The target is a protein from Pseudomonadota containing a lysozyme inhibitor LprI-like N-terminal domain. The site considered here combines helices and loops from two stretches of its chain, one near the N-terminus and one toward the C-terminus. The binder is an antibody Fv, numbered sequentially along each chain.

Target sequence: MRLINQRFPSLSPQDIRQHYNDCDSGVTPSMKICASYHWEKEDIRLNRLYARSMEKAKEMGFETLLVQAQRAWLTYRDAVCLYEGQIGTGGGAYEGLYMLSCMETLTKERADHLAADLRE

Starting Fv: VH: QVQLQQSGPRLVRPSQTLSLTCAISGDSVNNGSAVWSWIRQSPSRGLEWLGRTFFRKKWINKYAVSVESRITVNPDTSRNQFTLQLNSVTPEDTALYYCARTDDSSDIGDGFDYWGQGTLVTVSS VL: QSALTQPASVSGSPGQSITISCTGTSSDIGSLDYVHWYQQHPDKAPKVLLYEVSKRPSGVSSRFSGSKSGNTASLTISGLQAEDQADYHCQSLDSNFALVFGGGTKLTVL

A model of the two together, with the target as the first chain:
């Protein structure tokens, strides 16, 4: 879990881990840690599936198309989730929670799509 | 606008239970974006957060460690209010008690945006 | 734990700048960008003045600013005015993310 430690640089990795599942705390920092953890789990899964998809794309000679698709998807994900964070809270303190929930959902969907493409 | 109206006794005997009520208007106690807290204030201890109740798919309560063996905070959706019960009080529980709200869409983060008027509770024999 | 240390009182003259400190530990203020400041006039409930160290709500004067260094957060009031005479409380979280407050600072405007 590398990205979550970068997102909360003032906390030790041990302190961050204590809040991975503290999703119903009612305080913003621990709920953001929980949301970041669940998003990063999907990101790790996506990266694993993308690596397998890239192996297949290289064998077939279509690796550039997959790179282009993934870059377009990253841009879309970041833009949509920034937008949803803003409209979900009116720009309030919970904007990061709504953004991270969006990030988890879209990252899971992309990973599921790649997993389906890899099945026979 | 949201308004929090407190009620409850002002004098409680040692060893008894302190009970306070916070009635809500302009919002619902089961509002899924709100968190409802009890906070007290004394000259010697300043402000102390005691606990909170809130609804996120289910009712969740969290309490300060210093009082967690004695405190209960209960929502009441039918009356649109929430209550504080603090058991086995001592004179150290003498304080000005507030109820307060935080909300997800507030422009002050999870700071307390609405407060009750305060109830001064004296614990004395 | 009593968690956050503030000076008991601070004073200043109109037009001056003053700073109120809030010192915690590496497990609260030192680890988190979670410091809220409340202003409380006599016989009134506190009101949020700043949140998340330095963020200012709409309707709060730009004379109020906040910062954090190490384990200490600071509230600075510039251009001090008579209506700034009040109690000021800092709030953070402890290492278990329970809410903790400072002891409060009485600001007197001379």

Every structure and every change in binding described here is a computed prediction, not a measurement. Each trial modifies the current lead and is compared with it. At first that lead is the starting Fv, which the model cannot place reliably on the target.

Trial 1 combines heavy-chain F54S in CDR-H2 with light-chain Y34L in CDR-L1, and computed binding goes down. Both replacements remove an aromatic ring, leaving a small polar group in one loop and a branched aliphatic one in the other. Neither design has a dependable pose, so contacts cannot explain the decline, and the pair is dropped.

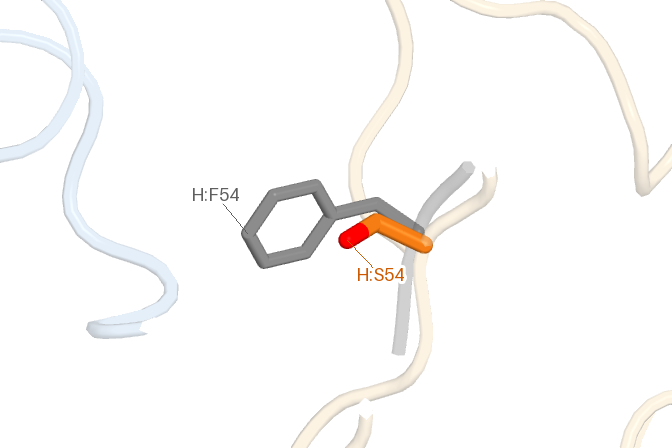
Heavy-chain F54S is shown with the earlier binder overlaid on the new pose, the old side chain gray and the new one orange; target residues, blue in the close-ups, are here too distant to appear. In every panel, a dashed line is a polar contact in that particular model; the description keeps to bonds found in a majority of the models.

In trial 2, heavy-chain D110N in CDR-H3 accompanies light-chain S31G in CDR-L1, and the variant ranks lower. The first replacement removes a negative charge while keeping the shape, and the second removes a small polar side chain. The placement remains uncertain, neither can be blamed individually, and the starting Fv is retained.

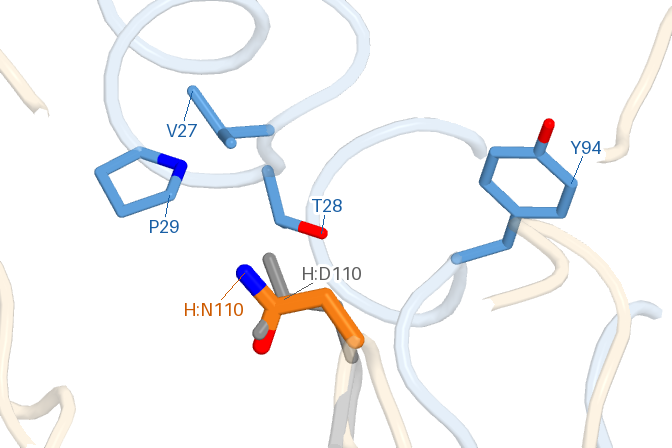
Heavy-chain D110N is shown with target V27, T28, P29 and Y94.

Trial 3 pairs heavy-chain F54P with light-chain L99K in CDR-L3, and the predicted effect is negative. Proline restricts the backbone, and lysine puts a charge where there was a hydrophobic group. Either might be costly, but no reliable complex is available to show how. Neither is kept.

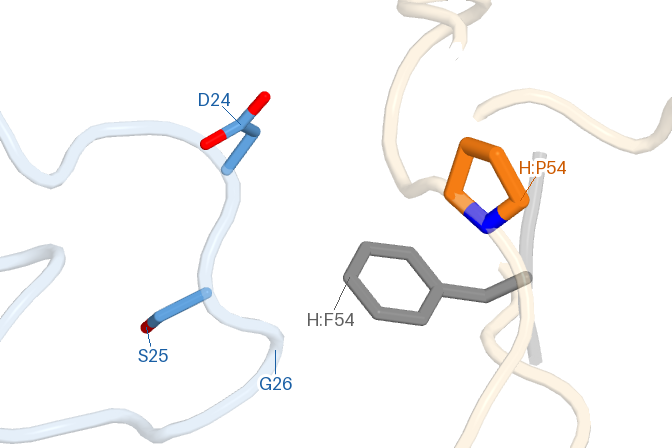
Heavy-chain F54P appears beside target D24, S25 and G26.

Trial 4 makes the replacement heavy-chain D104V in CDR-H3, and computed binding is essentially unchanged. Exchanging the carboxylate for a small hydrophobic branch leaves the Fv without a settled position, and the current lead stands.

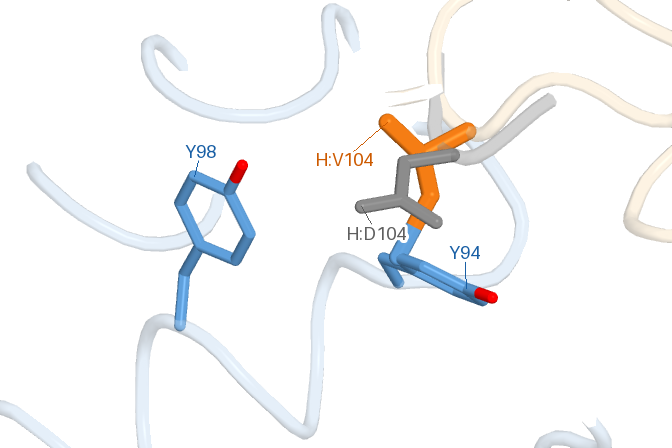
Heavy-chain D104V is drawn with target Y94 and Y98.

With light-chain F97S in CDR-L3, trial 5 ranks about level with the current lead. Neither the bulky ring nor the small hydroxyl side chain yields a well-defined complex, and the serine is not adopted.

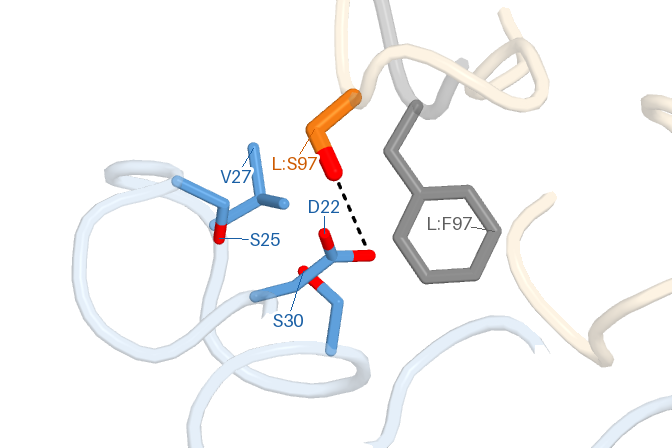
Light-chain F97S is shown near target D22, S25, V27 and S30, with the earlier binder overlaid on the new pose.

Trial 6 introduces heavy-chain D104N, and the predicted effect is neutral. Like valine, asparagine removes the charge without resolving the pose, which suggests that this charge alone is not what limits the starting Fv. The aspartate stays.

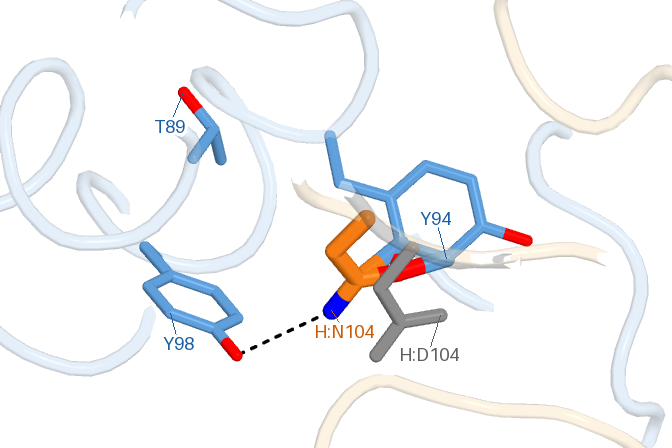
Heavy-chain D104N appears with target T89, Y94 and Y98.

Trial 7 introduces light-chain F97L, and computed binding goes up sharply. The model now places the Fv with confidence, with the leucine lying against target H19, D22 and S25, where a helix leads into a loop. Since serine does not help at this position, simply removing the ring seems insufficient. A plausible reading is that the space suits a medium-sized aliphatic group, which offers more packing surface than serine and fits more easily than phenylalanine. This variant becomes the current lead.

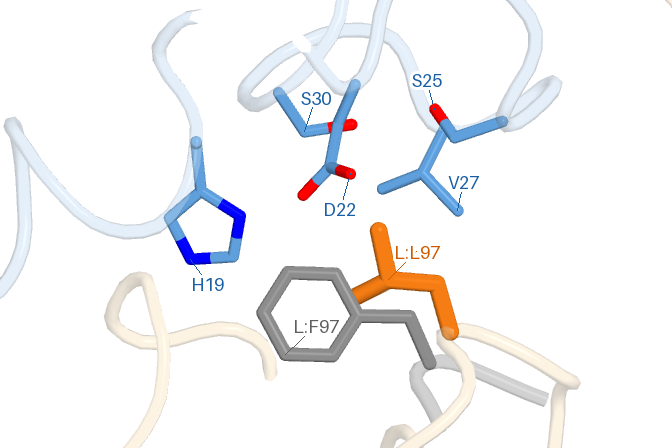
Light-chain F97L is shown among target H19, D22, S25, V27 and S30, with the earlier binder overlaid on the new pose.

Trial 8 carries light-chain L32F in CDR-L1 and is expected to be a much weaker binder. The leucine rests against target H19 and P29, and the phenylalanine keeps both while reaching target L11. The losses lie elsewhere: heavy-chain S33 leaves target Y98, heavy-chain F54 leaves target M31, and heavy-chain D104 loses its hydrogen bond to the backbone of target L97. The larger ring may therefore gain local contact at the expense of how the heavy chain sits. The variant is set aside.

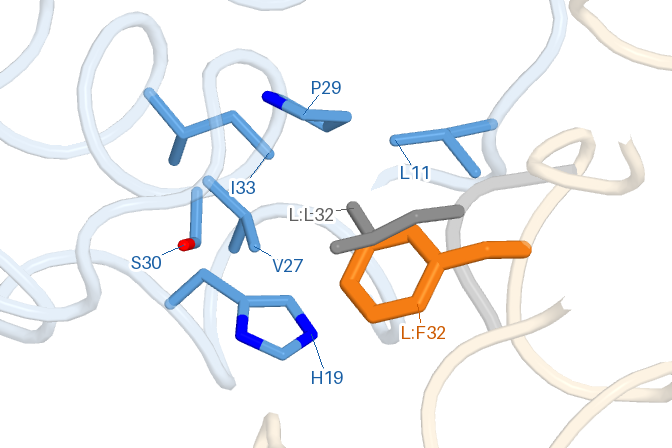
Light-chain L32F is drawn with target residues including L11, H19 and P29.

Trial 9, heavy-chain F54R, gives an Fv that is less likely to bind, by the model. The phenylalanine covers target D24, S25, G26 and M31, whereas the arginine trades that packing for a hydrogen bond to the backbone of target D24. The Fv also moves, and heavy-chain R56 gains packing and a salt bridge with target D24. Meanwhile heavy-chain G32 and S33 lose their contacts with target Y98, and heavy-chain R52 comes away from target G26. The new polar interactions apparently do not make up for a ring lying along this loop, and the phenylalanine is retained.

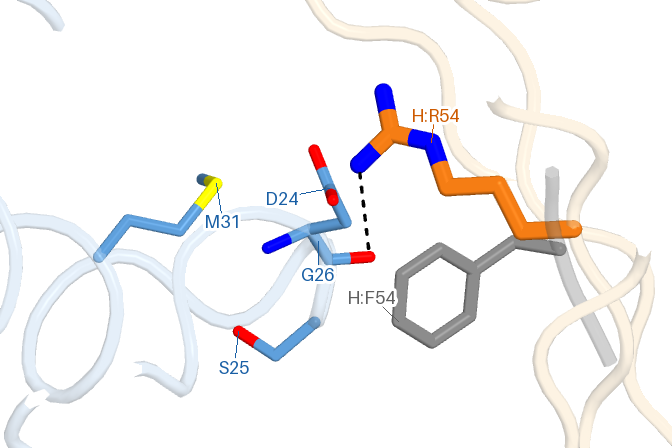
Heavy-chain F54R is shown with target D24, S25, G26 and M31, with the earlier binder overlaid on the new pose.

Trial 10 combines light-chain S31Y and L32F, and the variant ranks higher. The serine only grazes target H19, but the tyrosine hydrogen-bonds to it and packs against target L11, D15 and H19. The phenylalanine again adds target L11 to the leucine's contacts with H19 and P29. As the Fv resettles, heavy-chain R56 meets target D24, and light-chain L93 and L97 reach target P29 and V27, respectively. Heavy-chain G32 and S33 part from target Y98, as does heavy-chain R52 from target G26.

This variant differs from that of trial 8 only by the tyrosine, which therefore accounts for the reversal, probably by supplying both a broad ring and a polar partner for the histidine. Whether the phenylalanine helps once the tyrosine is present is untested. Both pass into the current lead.

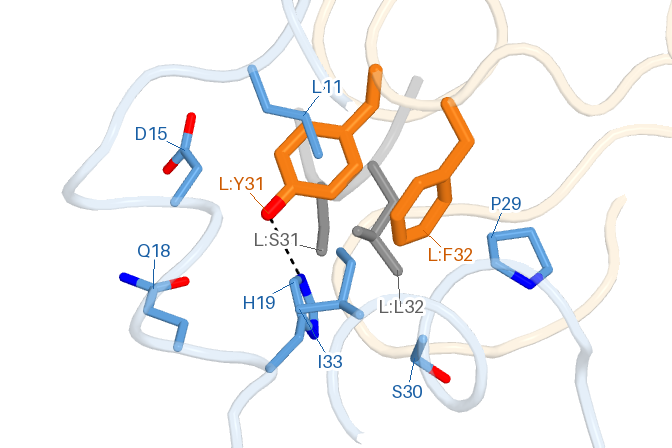
Light-chain S31Y and L32F appear with target residues including L11, D15, H19 and P29.

In trial 11, heavy-chain S105G in CDR-H3 is joined by light-chain L97G, and computed binding falls. The serine has only marginal contact with target G88 and T89, and its replacement still brushes T89. The leucine, by contrast, packs against target D22, V27 and S30, where glycine scarcely reaches V27. Loss of that packing is the likelier cause, in keeping with trial 7, although the two replacements are not separated. Both are discarded.

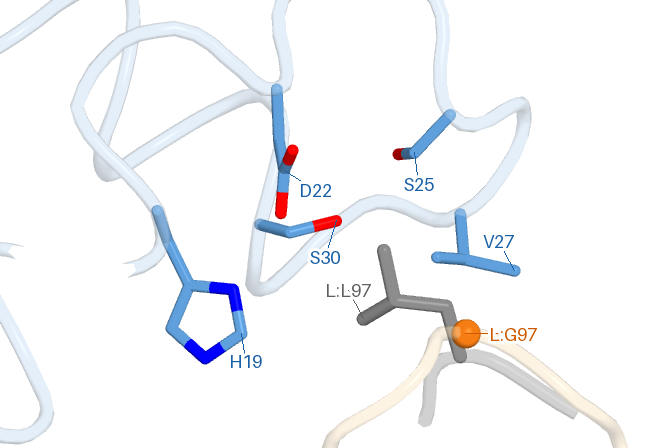
Light-chain L97G is shown with target H19, D22, S25, V27 and S30.

Trial 12 makes heavy-chain S106Q in CDR-H3, with no appreciable change in predicted binding. The serine lies at the limit of contact with target T89, and the longer glutamine also approaches target G92 and A93 without engaging any of them firmly. Extra reach alone seems to offer little, and the current lead is unchanged.

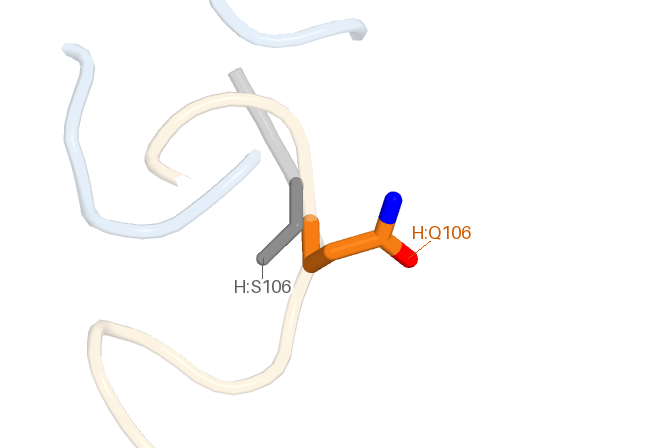
Heavy-chain S106Q is shown with no target residue near enough to be drawn.

Trial 13 couples heavy-chain V35L in CDR-H1 with light-chain F32S, and the predicted effect is strongly negative. In the current lead, the valine sits against target G26 and the phenylalanine against target L11, H19 and P29, but the variant can no longer be placed reliably. Leucine may crowd the close approach to the target glycine, serine may strip away needed hydrophobic surface, or both may contribute. Neither is carried forward.

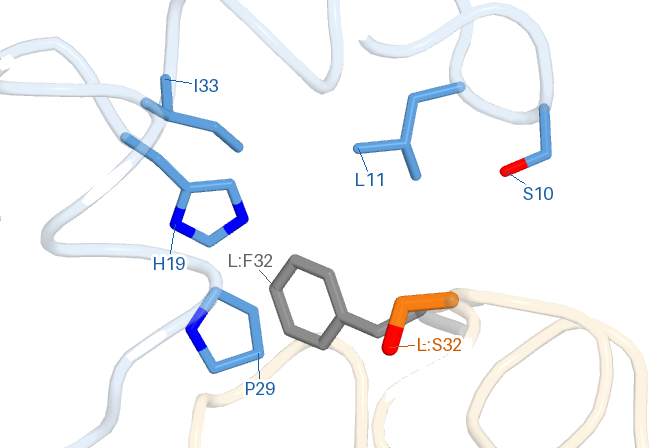
Light-chain F32S is shown near target S10, L11, H19, P29 and I33, with the variant overlaid on the earlier pose.

Trial 14 couples heavy-chain F54W with heavy-chain D104G, and the result is expected to be a stronger binder. Tryptophan preserves the phenylalanine's packing along target D24, S25 and G26 and adds a hydrogen bond to the D24 backbone, combining features that phenylalanine and arginine offer separately. In CDR-H3, the aspartate's contact with target Y98 gives way to main-chain hydrogen bonds between the glycine and target A93 and Y94. Heavy-chain S106 also bonds backbone to backbone with target A93, and heavy-chain S33 settles against target Y94.

Glycine may permit a closer approach than aspartate, valine or asparagine, although the latter two are tested only in an Fv with no settled pose. The gain cannot be divided between the two replacements, and both enter the current lead.

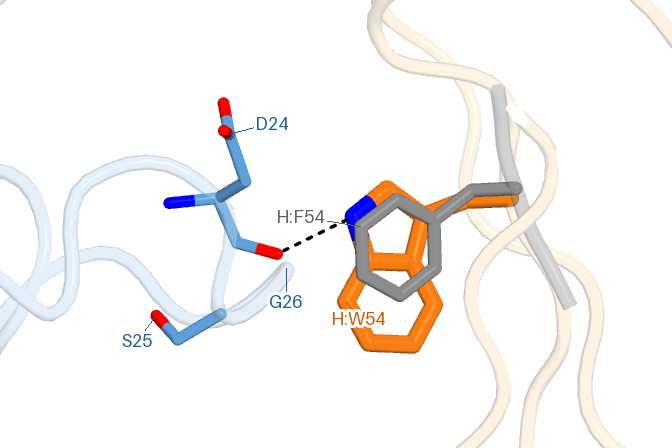
Heavy-chain F54W is drawn beside target D24, S25 and G26.

Trial 15 introduces light-chain S95R in CDR-L3, and the variant ranks about the same. The serine just skims target H19, whereas the arginine forms a salt bridge with target D15 and a hydrogen bond to target Q18. Light-chain L97, however, loses its packing against target H19. That loss, or the cost of desolvating and ordering a long charged side chain, may cancel the new bonds. The serine is kept.

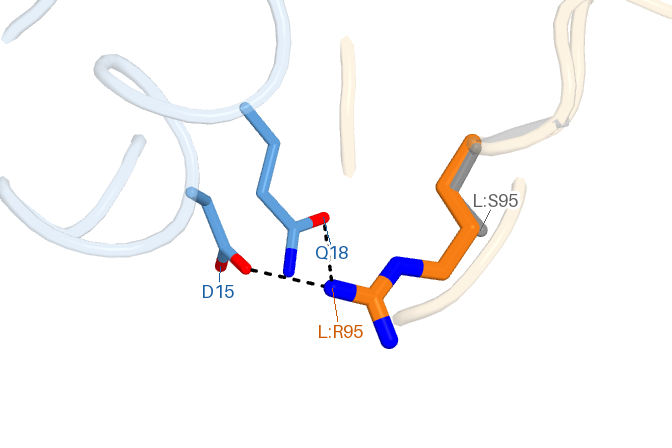
Light-chain S95R appears with target D15 and Q18.

The best design overall is the variant from trial 14, which carries heavy-chain F54W and D104G with light-chain S31Y, L32F and F97L. It ranks far higher than the starting Fv, and its interface is modelled with confidence.

Final Fv: VH: QVQLQQSGPRLVRPSQTLSLTCAISGDSVNNGSAVWSWIRQSPSRGLEWLGRTWFRKKWINKYAVSVESRITVNPDTSRNQFTLQLNSVTPEDTALYYCARTDGSSDIGDGFDYWGQGTLVTVSS VL: QSALTQPASVSGSPGQSITISCTGTSSDIGYFDYVHWYQQHPDKAPKVLLYEVSKRPSGVSSRFSGSKSGNTASLTISGLQAEDQADYHCQSLDSNLALVFGGGTKLTVL

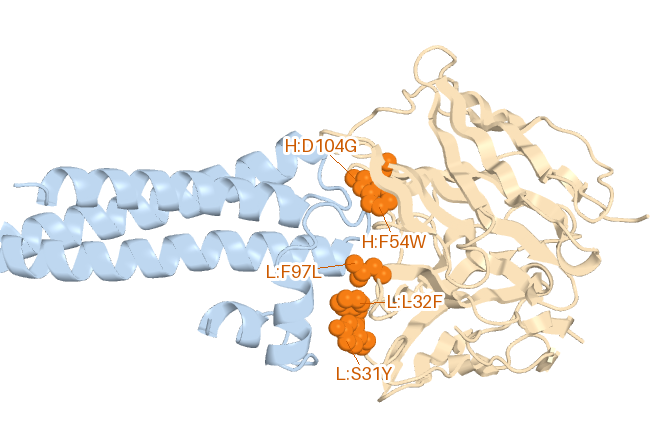
The whole final complex is shown with the target pale blue, the binder pale orange and the side chains that differ from the start as orange spheres.

For this target, the predictions favor well-fitted packing supported by hydrogen bonds, many of them to the target's backbone. The clearest preferences are for a medium-sized aliphatic residue at light-chain 97, among target H19, D22, V27 and S30, and for tyrosine at light-chain 31, against target L11, D15 and H19. Light-chain F32, Y34 and L93 supply hydrophobic surface around target P29. Heavy-chain 54 is best served by an aromatic ring along target D24 to G26, and tryptophan there is favored together with glycine at heavy-chain 104, where CDR-H3 pairs with the backbone of target A93 and Y94. Heavy-chain V35, R52, R56 and I60 also line the target's D24 to G26 loop, and heavy-chain D110 hydrogen-bonds to target T28, although none is tested alone.

The predictions argue against phenylalanine or very small residues at light-chain 97, against arginine at heavy-chain 54, and against phenylalanine at light-chain 32 without the neighboring tyrosine. Paired replacements also caution against serine or proline at heavy-chain 54, and against enlarging heavy-chain 35 while shrinking light-chain 32. New salt bridges to target D15 or D24 bring no predicted advantage when they come with a loss of packing.